A leucine on a surface loop lies at the heart of this site, surrounded by aromatic side chains from a 75-residue helical minibinder. It belongs to the target, a rhamnogalacturonan lyase domain-containing protein from unclassified Candidatus Omnitrophota. All structures and outcomes here come from computation, not from experiment.

Target sequence: MKFYLCFVKVFIFGVMVFQPGTLLAQTVVQGQIQFDGTAPPVEKVEVKSDSATCGSVQQVQTLVLGKDHGIQDAVVKIVGATGELLPRTGKLDQKDCQFVPHVQVHPLGSTVEITSSDPVLHNSHGFYEDGSTAFNLAVPIVGMKVPAKLNKPGVIKLRCDAGHTWMSAYLVTSETPYFALTDQDGYFKIEGVPPGDYEIEIWQEWLGVHRESIHVDGEGTTVNITLKKS

Starting binder: MLTEEEKKKERRKKLIERFFELYEEYFDKGFENFDEEDYKEFKKLMKFFEENPEELTDEFYEKVKELNKKLQKKL

Structure prediction before any mutation:
Amino acid sequence: MKFYLCFVKVFIFGVMVFQPGTLLAQTVVQGQIQFDGTAPPVEKVEVKSDSATCGSVQQVQTLVLGKDHGIQDAVVKIVGATGELLPRTGKLDQKDCQFVPHVQVHPLGSTVEITSSDPVLHNSHGFYEDGSTAFNLAVPIVGMKVPAKLNKPGVIKLRCDAGHTWMSAYLVTSETPYFALTDQDGYFKIEGVPPGDYEIEIWQEWLGVHRESIHVDGEGTTVNITLKKS
Amino acid sequence: MLTEEEKKKERRKKLIERFFELYEEYFDKGFENFDEEDYKEFKKLMKFFEENPEELTDEFYEKVKELNKKLQKKL
Repeated sequence: MKFYLCFVKVFIFGVMVFQPGTLLAQTVVQGQIQFDGTAPPVEKVEVKSDSATCGSVQQVQTLVLGKDHGIQDAVVKIVGATGELLPRTGKLDQKDCQFVPHVQVHPLGSTVEITSSDPVLHNSHGFYEDGSTAFNLAVPIVGMKVPAKLNKPGVIKLRCDAGHTWMSAYLVTSETPYFALTDQDGYFKIEGVPPGDYEIEIWQEWLGVHRESIHVDGEGTTVNITLKKS
Repeated sequence: MLTEEEKKKERRKKLIERFFELYEEYFDKGFENFDEEDYKEFKKLMKFFEENPEELTDEFYEKVKELNKKLQKKL
């Protein structure tokens, strides 16, 4: 009787703490990441080798903005929130002498299958933030799959050593399951976040890391953040 | 005394060996020092394997694994 009455008092909005249904109550953290400032210009790079495949000029763009100066390809994480990591298989291609996609984020323990669509020499040389080599993988034939393991949290920067100096990509490994990549207009959505107080972390290749405190409630949370080059 | 099938297998083995020999030369010498005629040959072999996917045998994939193992080690 007393135990049952305690459940009723906690059950004001139909959520019972001891029921699996309370673990199914999900909150959403979503919003837009915007840039306040002047984006670096698109850099044009002369192709000196393999121009038949790569063209004569390639472009480098380290900050891509969309609607309302939304930041494309920013990685948003909820830091300090615990949950089950579900490793997965990502894909990275080398096509028209570019790494595709430019940024991807996966849970710790994931694998990225590296391929090539180009009939020229490519390699995927990955570097941790301290400059040490994470991996260096040859993908010698179109359509072949070569796995790269994401076994350490953080950012791996990719480059190609075959004179293709414009080629770069980023593999981001998340230690939490609560992450998203912003779309072309800087919007993100992270589902299943437990209510609580956390840090939201935003990484972007040119802007670096931004962190701030957030409070996630049971009704869902909107977080709009404007970044500046410091 | 080699049959036609054995001759094809031997030619395939030699092409795979030559392809990876050129690939290792690239990683040993770097892009700036890679011989231009060797790179032309390398690209011809890339095109051959792309056009003849039946030539991508278990031996070919084992060579990729061996190459990538060497690349993880600093020379």

That leucine is the target's Leu121. The site also includes an acidic Asp50, a strand from Ala134 to Ala138, and a hydrophobic loop bearing Pro140, Ile141, Val142 and Met144. Each variant is an edit of the parent sequence, meaning the best binder so far, and is compared with it.

Does p.Asn68Ser strengthen predicted binding to the target? No, predicted binding gets weaker. In helix 3, the binder's Asn68 rests against target Leu137 and hydrogen-bonds to the backbone of Ala138. Serine may be too short to reach that strand, but the variant cannot be placed reliably on the target, so its contacts are unknown.

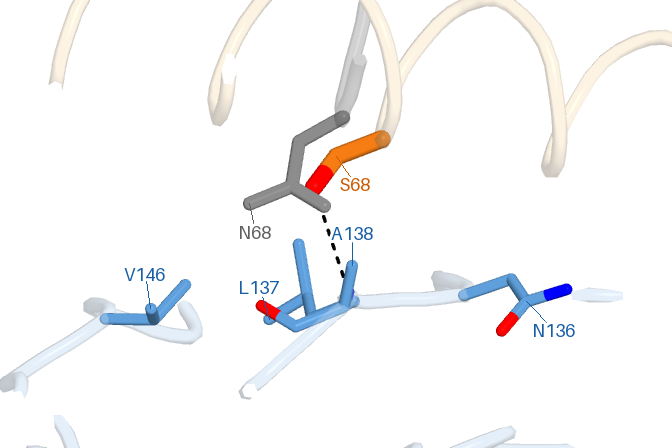
The p.Asn68Ser edit beside target Leu137 and Ala138, with the old side chain gray, the new one orange and target residues blue. Throughout, dashed lines are the polar contacts of just the one model drawn; the text follows the consensus of the predictions, so the two can differ.

Does p.Phe19Thr make the modelled binder stickier? No, it is predicted to be less sticky. Phe19 in helix 1 covers target Pro140 and Ile141, whereas threonine only grazes Ile141. Binder Leu71 also loses contact with target Asn136. A small polar side chain probably leaves the hydrophobic loop poorly covered.

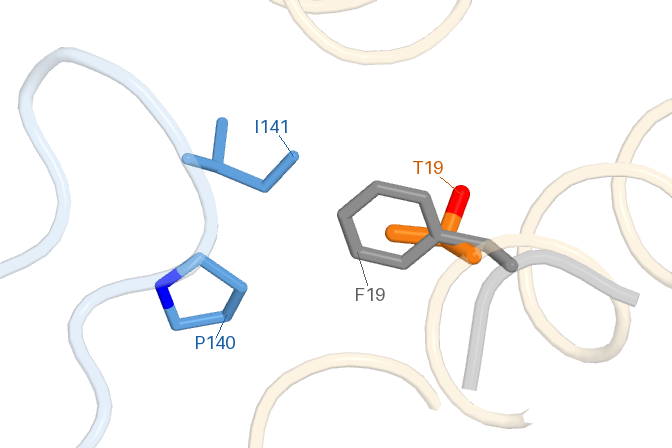
The p.Phe19Thr edit beside target Pro140 and Ile141.

Is predicted binding lower or higher after p.Gln72Thr? Higher, and this variant becomes the parent sequence. Gln72 in helix 3 merely brushes target Ala134, Phe135 and Asn136. Threonine settles against Phe135 and hydrogen-bonds to the Asn136 backbone, suggesting that its compact pairing of methyl and hydroxyl groups suits the strand.

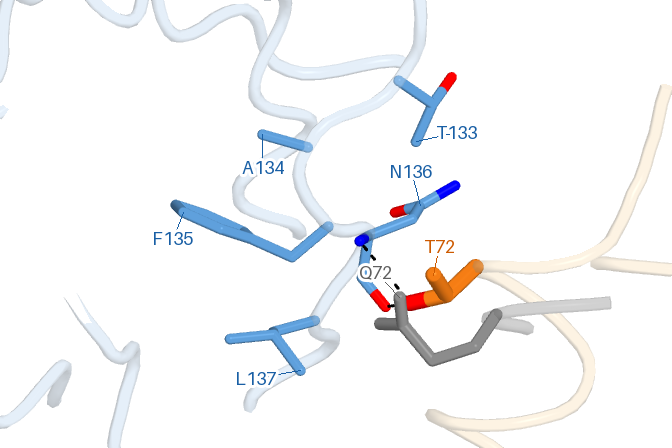
The p.Gln72Thr edit with target residues Thr133 to Leu137.

Does p.Thr72Met strengthen computed binding? No, it is predicted to get far weaker, so Thr72 stays. Methionine still meets target Phe135 but has no hydroxyl for the Asn136 backbone, and binder Lys43 loses its salt bridge to target Asp50. These losses apparently outweigh new hydrogen bonds from binder Tyr26 to the target backbone at Asp161 and Ala162, and added packing of binder Tyr39 against target Leu121.

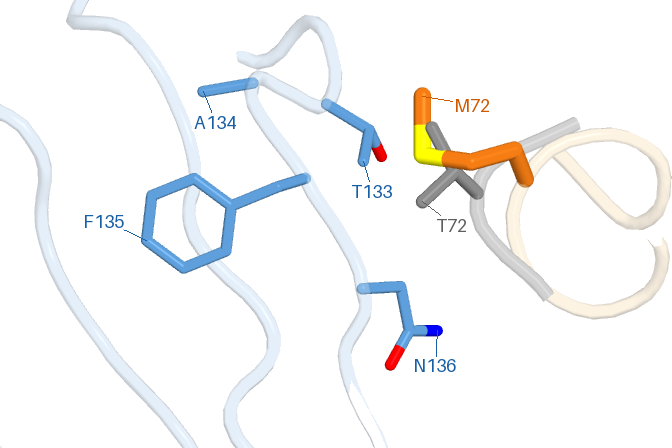
The p.Thr72Met edit with target residues Thr133 to Asn136.

Is the binder expected to be stickier with p.Phe60Ile? No, about equally sticky, and the edit is not kept. Phe60 in helix 3 lies against target Ile141 and Met144, which isoleucine scarcely reaches. New contacts may compensate: binder Tyr39, Met46 and Leu75 meet target Leu121, Pro140 and His125, respectively.

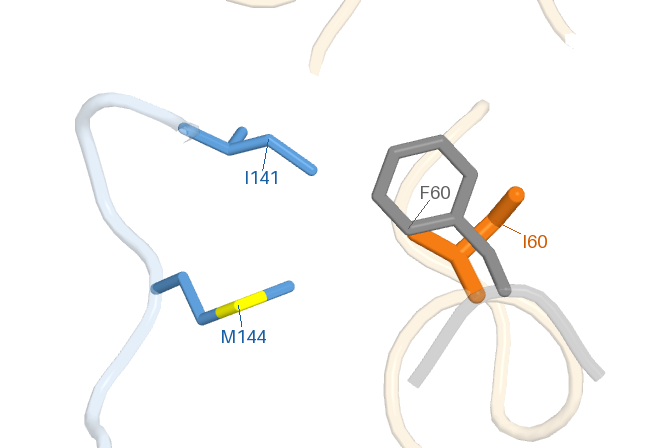
The p.Phe60Ile edit near target Ile141 and Met144.

Is modelled binding lower or higher after p.Met46Glu? Lower. Met46 in helix 2 sits against target Pro119 and Val120, while glutamate only skims this nonpolar patch, where its charge is probably unwelcome. Binder Tyr39 also loses its hydrogen bonds to target Asp50 and the Leu121 backbone, although binder Lys43 gains one to the target's Pro119 backbone.

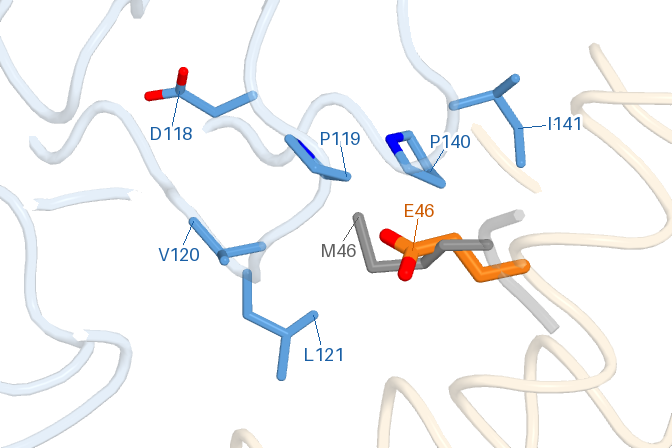
The p.Met46Glu edit with target Asp118 to Leu121, Pro140 and Ile141.

Does p.Lys43Asn strengthen predicted binding? No, it comes out far weaker. Lys43 in helix 2 forms a salt bridge with target Asp50, but the shorter, neutral asparagine makes no lasting contact. Binder Tyr26 gains a hydrogen bond to the target's Ala162 backbone, which seems a poor substitute for the charge pair.

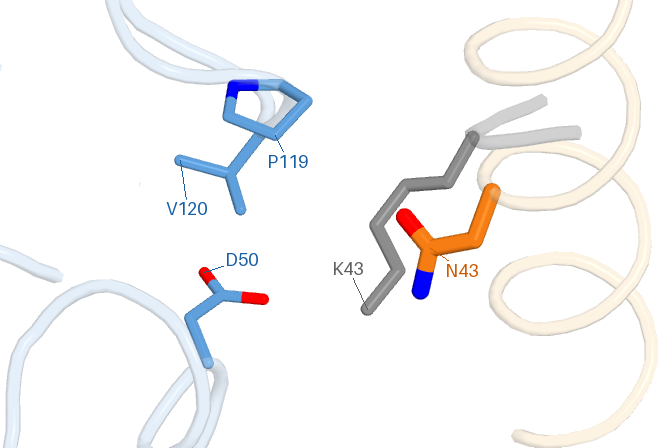
The p.Lys43Asn edit near target Asp50, Pro119 and Val120.

Does p.Asn68Lys make the modelled binder stickier? No, it is predicted to be far less sticky. The variant has no trustworthy placement, so what replaces the contacts of Asn68 with target Leu137 and Ala138 is uncertain. With both a shorter and a longer side chain faring worse, asparagine's reach and amide group probably matter.

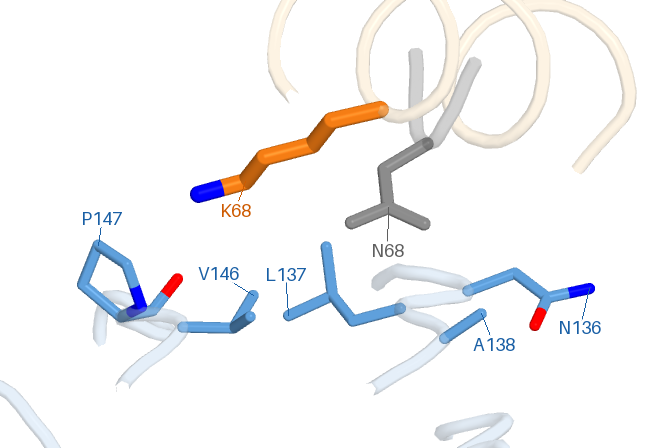
The p.Asn68Lys variant laid onto the earlier design's pose, with target Asn136 to Ala138, Val146 and Pro147.

Is computed binding lower or higher after p.Met46Val? Lower. Valine gives up methionine's packing against target Pro119 and Val120, making only glancing contact with Pro119, Pro140 and Ile141. The salt bridge from binder Lys43 to target Asp50 also disappears. Together with the glutamate variant, this suggests that the position needs both length and nonpolar character.

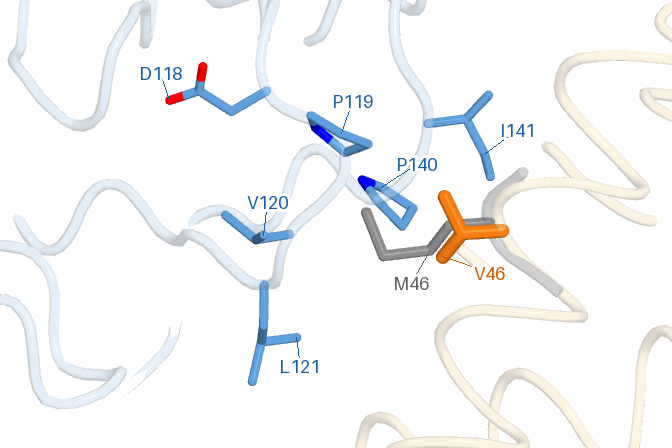
The p.Met46Val edit with target Asp118 to Leu121, Pro140 and Ile141.

Is p.Leu56Glu predicted to strengthen binding? No, modelled binding gets weaker. This binder loop position rests on target Ile141 before and after the edit, and the binder even gains packing elsewhere, so the contacts do not explain the result. One possibility is the cost of placing a charge against a hydrophobic side chain.

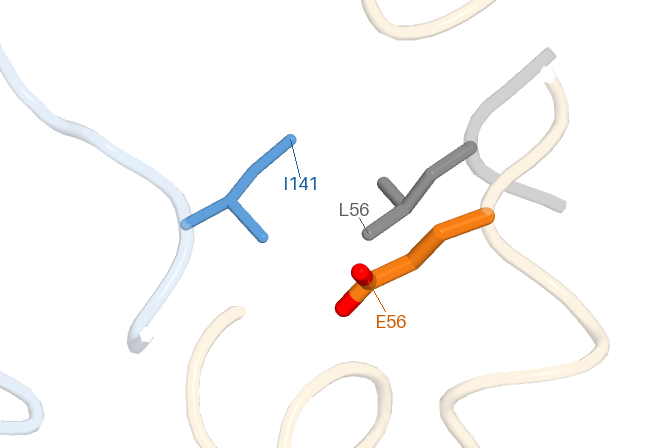
The p.Leu56Glu edit beside target Ile141.

Does p.Leu56Val make the binder stickier in the prediction? No, about equally sticky, so Leu56 stays. Valine lets go of target Ile141 and just brushes Met144. Leucine's contact therefore looks dispensable, at least when the replacement is nonpolar.

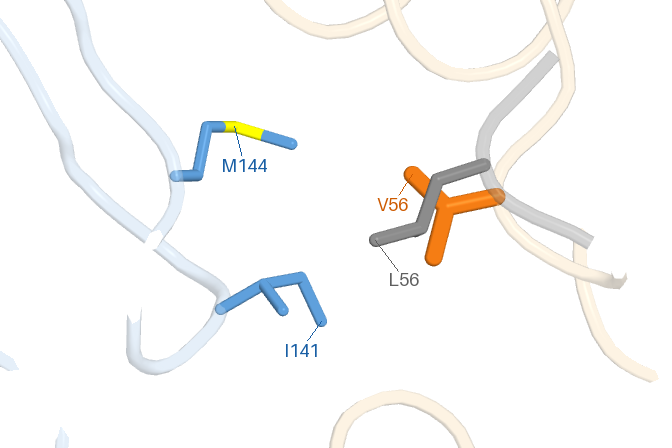
The p.Leu56Val edit near target Ile141 and Met144.

Is predicted binding lower or higher after p.Tyr23Leu? Higher, and Leu23 joins Thr72 in the parent sequence. Tyr23 in helix 1 contacts target Leu121, Ala138 and Pro140, and leucine keeps Leu121 and Pro140. No new contact explains the gain, but a smaller side chain without a hydroxyl may fit this nonpolar space more comfortably.

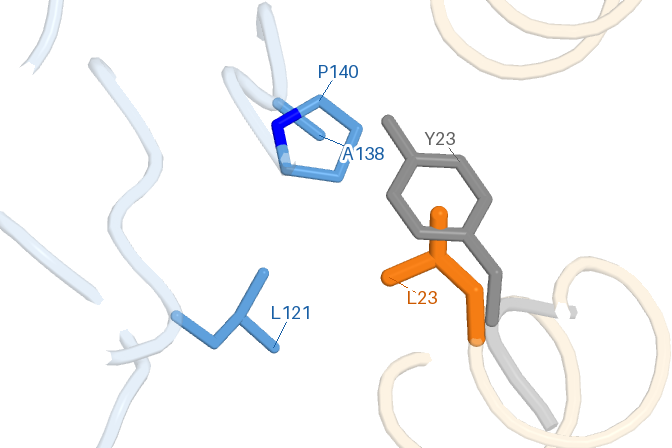
The p.Tyr23Leu edit among target Leu121, Ala138 and Pro140.

Does p.Glu37Asp strengthen computed binding? No, it stays about the same, and the parent sequence is unchanged. Neither side chain at this helix 2 position makes steady contact with the target, and both carry the same charge, which probably explains the indifference.

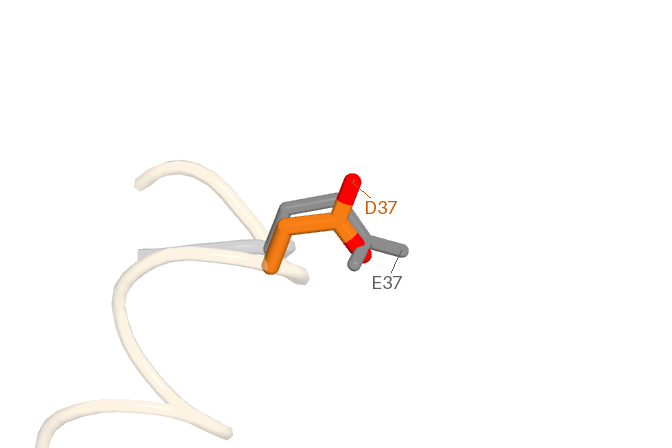
The p.Glu37Asp edit, with no target residue close enough to be drawn.

Does p.Phe19Met make the modelled binder stickier? Yes, it is predicted to be stickier, and Met19 is carried forward. Methionine drops phenylalanine's contact with target Pro140 but stays against Ile141, which threonine hardly reaches. Covering Ile141 thus seems to be what counts. The contacts do not show why methionine beats the ring, though its flexibility may help.

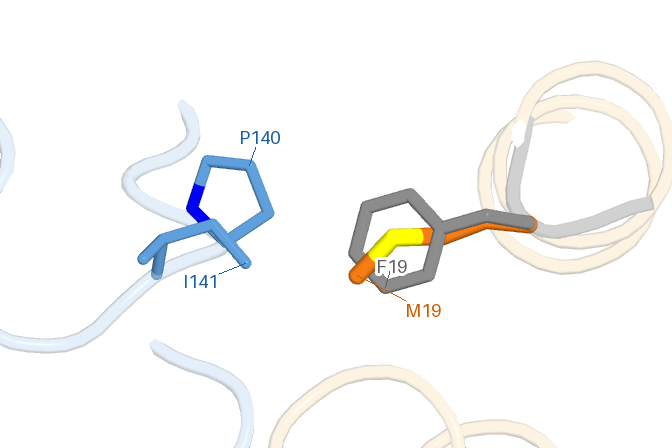
The p.Phe19Met edit beside target Pro140 and Ile141.

Is predicted binding lower or higher after p.Glu50Asp? Neither; it is essentially the same, and the edit is not kept. The binder's Glu50 in helix 2 leans on target Val142, which the shorter aspartate only grazes. That contact appears to contribute little.

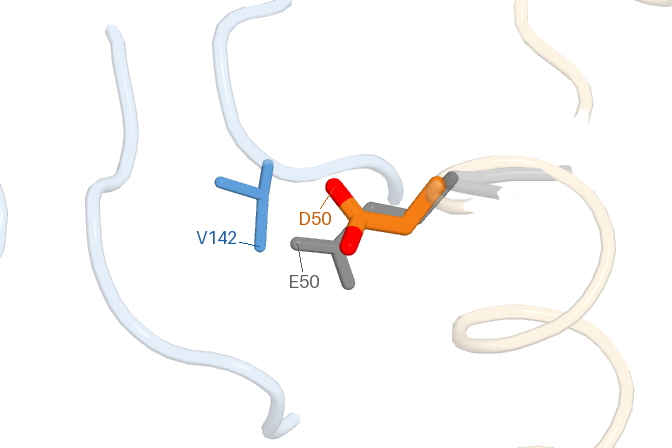
The binder's p.Glu50Asp edit beside target Val142.

The best design overall is p.Phe19Met/p.Tyr23Leu/p.Gln72Thr. Its predicted binding is far better than that of the starting binder, and its interface is modelled with confidence.

Final binder: MLTEEEKKKERRKKLIERMFELLEEYFDKGFENFDEEDYKEFKKLMKFFEENPEELTDEFYEKVKELNKKLTKKL

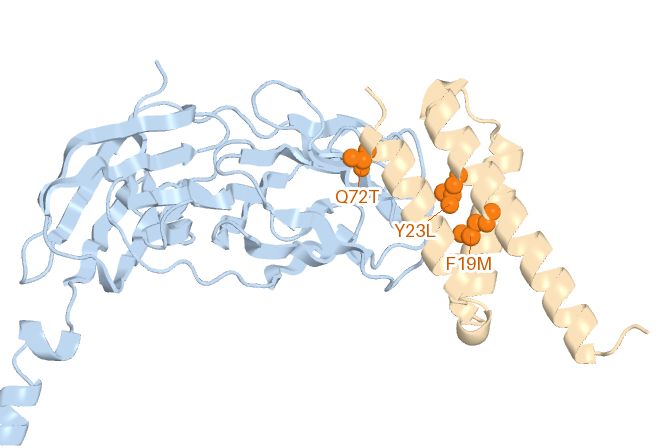
The whole final complex, with the target pale blue, the binder pale orange and the side chains that differ from the start as orange spheres.

Against this target, the predictions favor well-placed polar anchors around a hydrophobic center. The binder's Lys43 supplies a long, positive side chain for target Asp50, while its Asn68 and Thr72 supply compact hydrogen-bonding groups for the target backbone at Ala138 and Asn136. Between them, aliphatic side chains are favored: binder Leu23 on target Leu121 and Pro140, Met19 on target Ile141, and Met46 on target Pro119 and Val120. The binder's aromatic Tyr26, Phe27, Phe31, Tyr39 and Phe42 also line the interface, although no variant tests them.

The predictions tolerate the conservative edits tried at binder positions 37, 50, 56 and 60, without rewarding them. They disfavor replacing the polar anchors, putting short, branched side chains at positions 19 or 46, and placing glutamate against the target's hydrophobic loops at positions 46 or 56.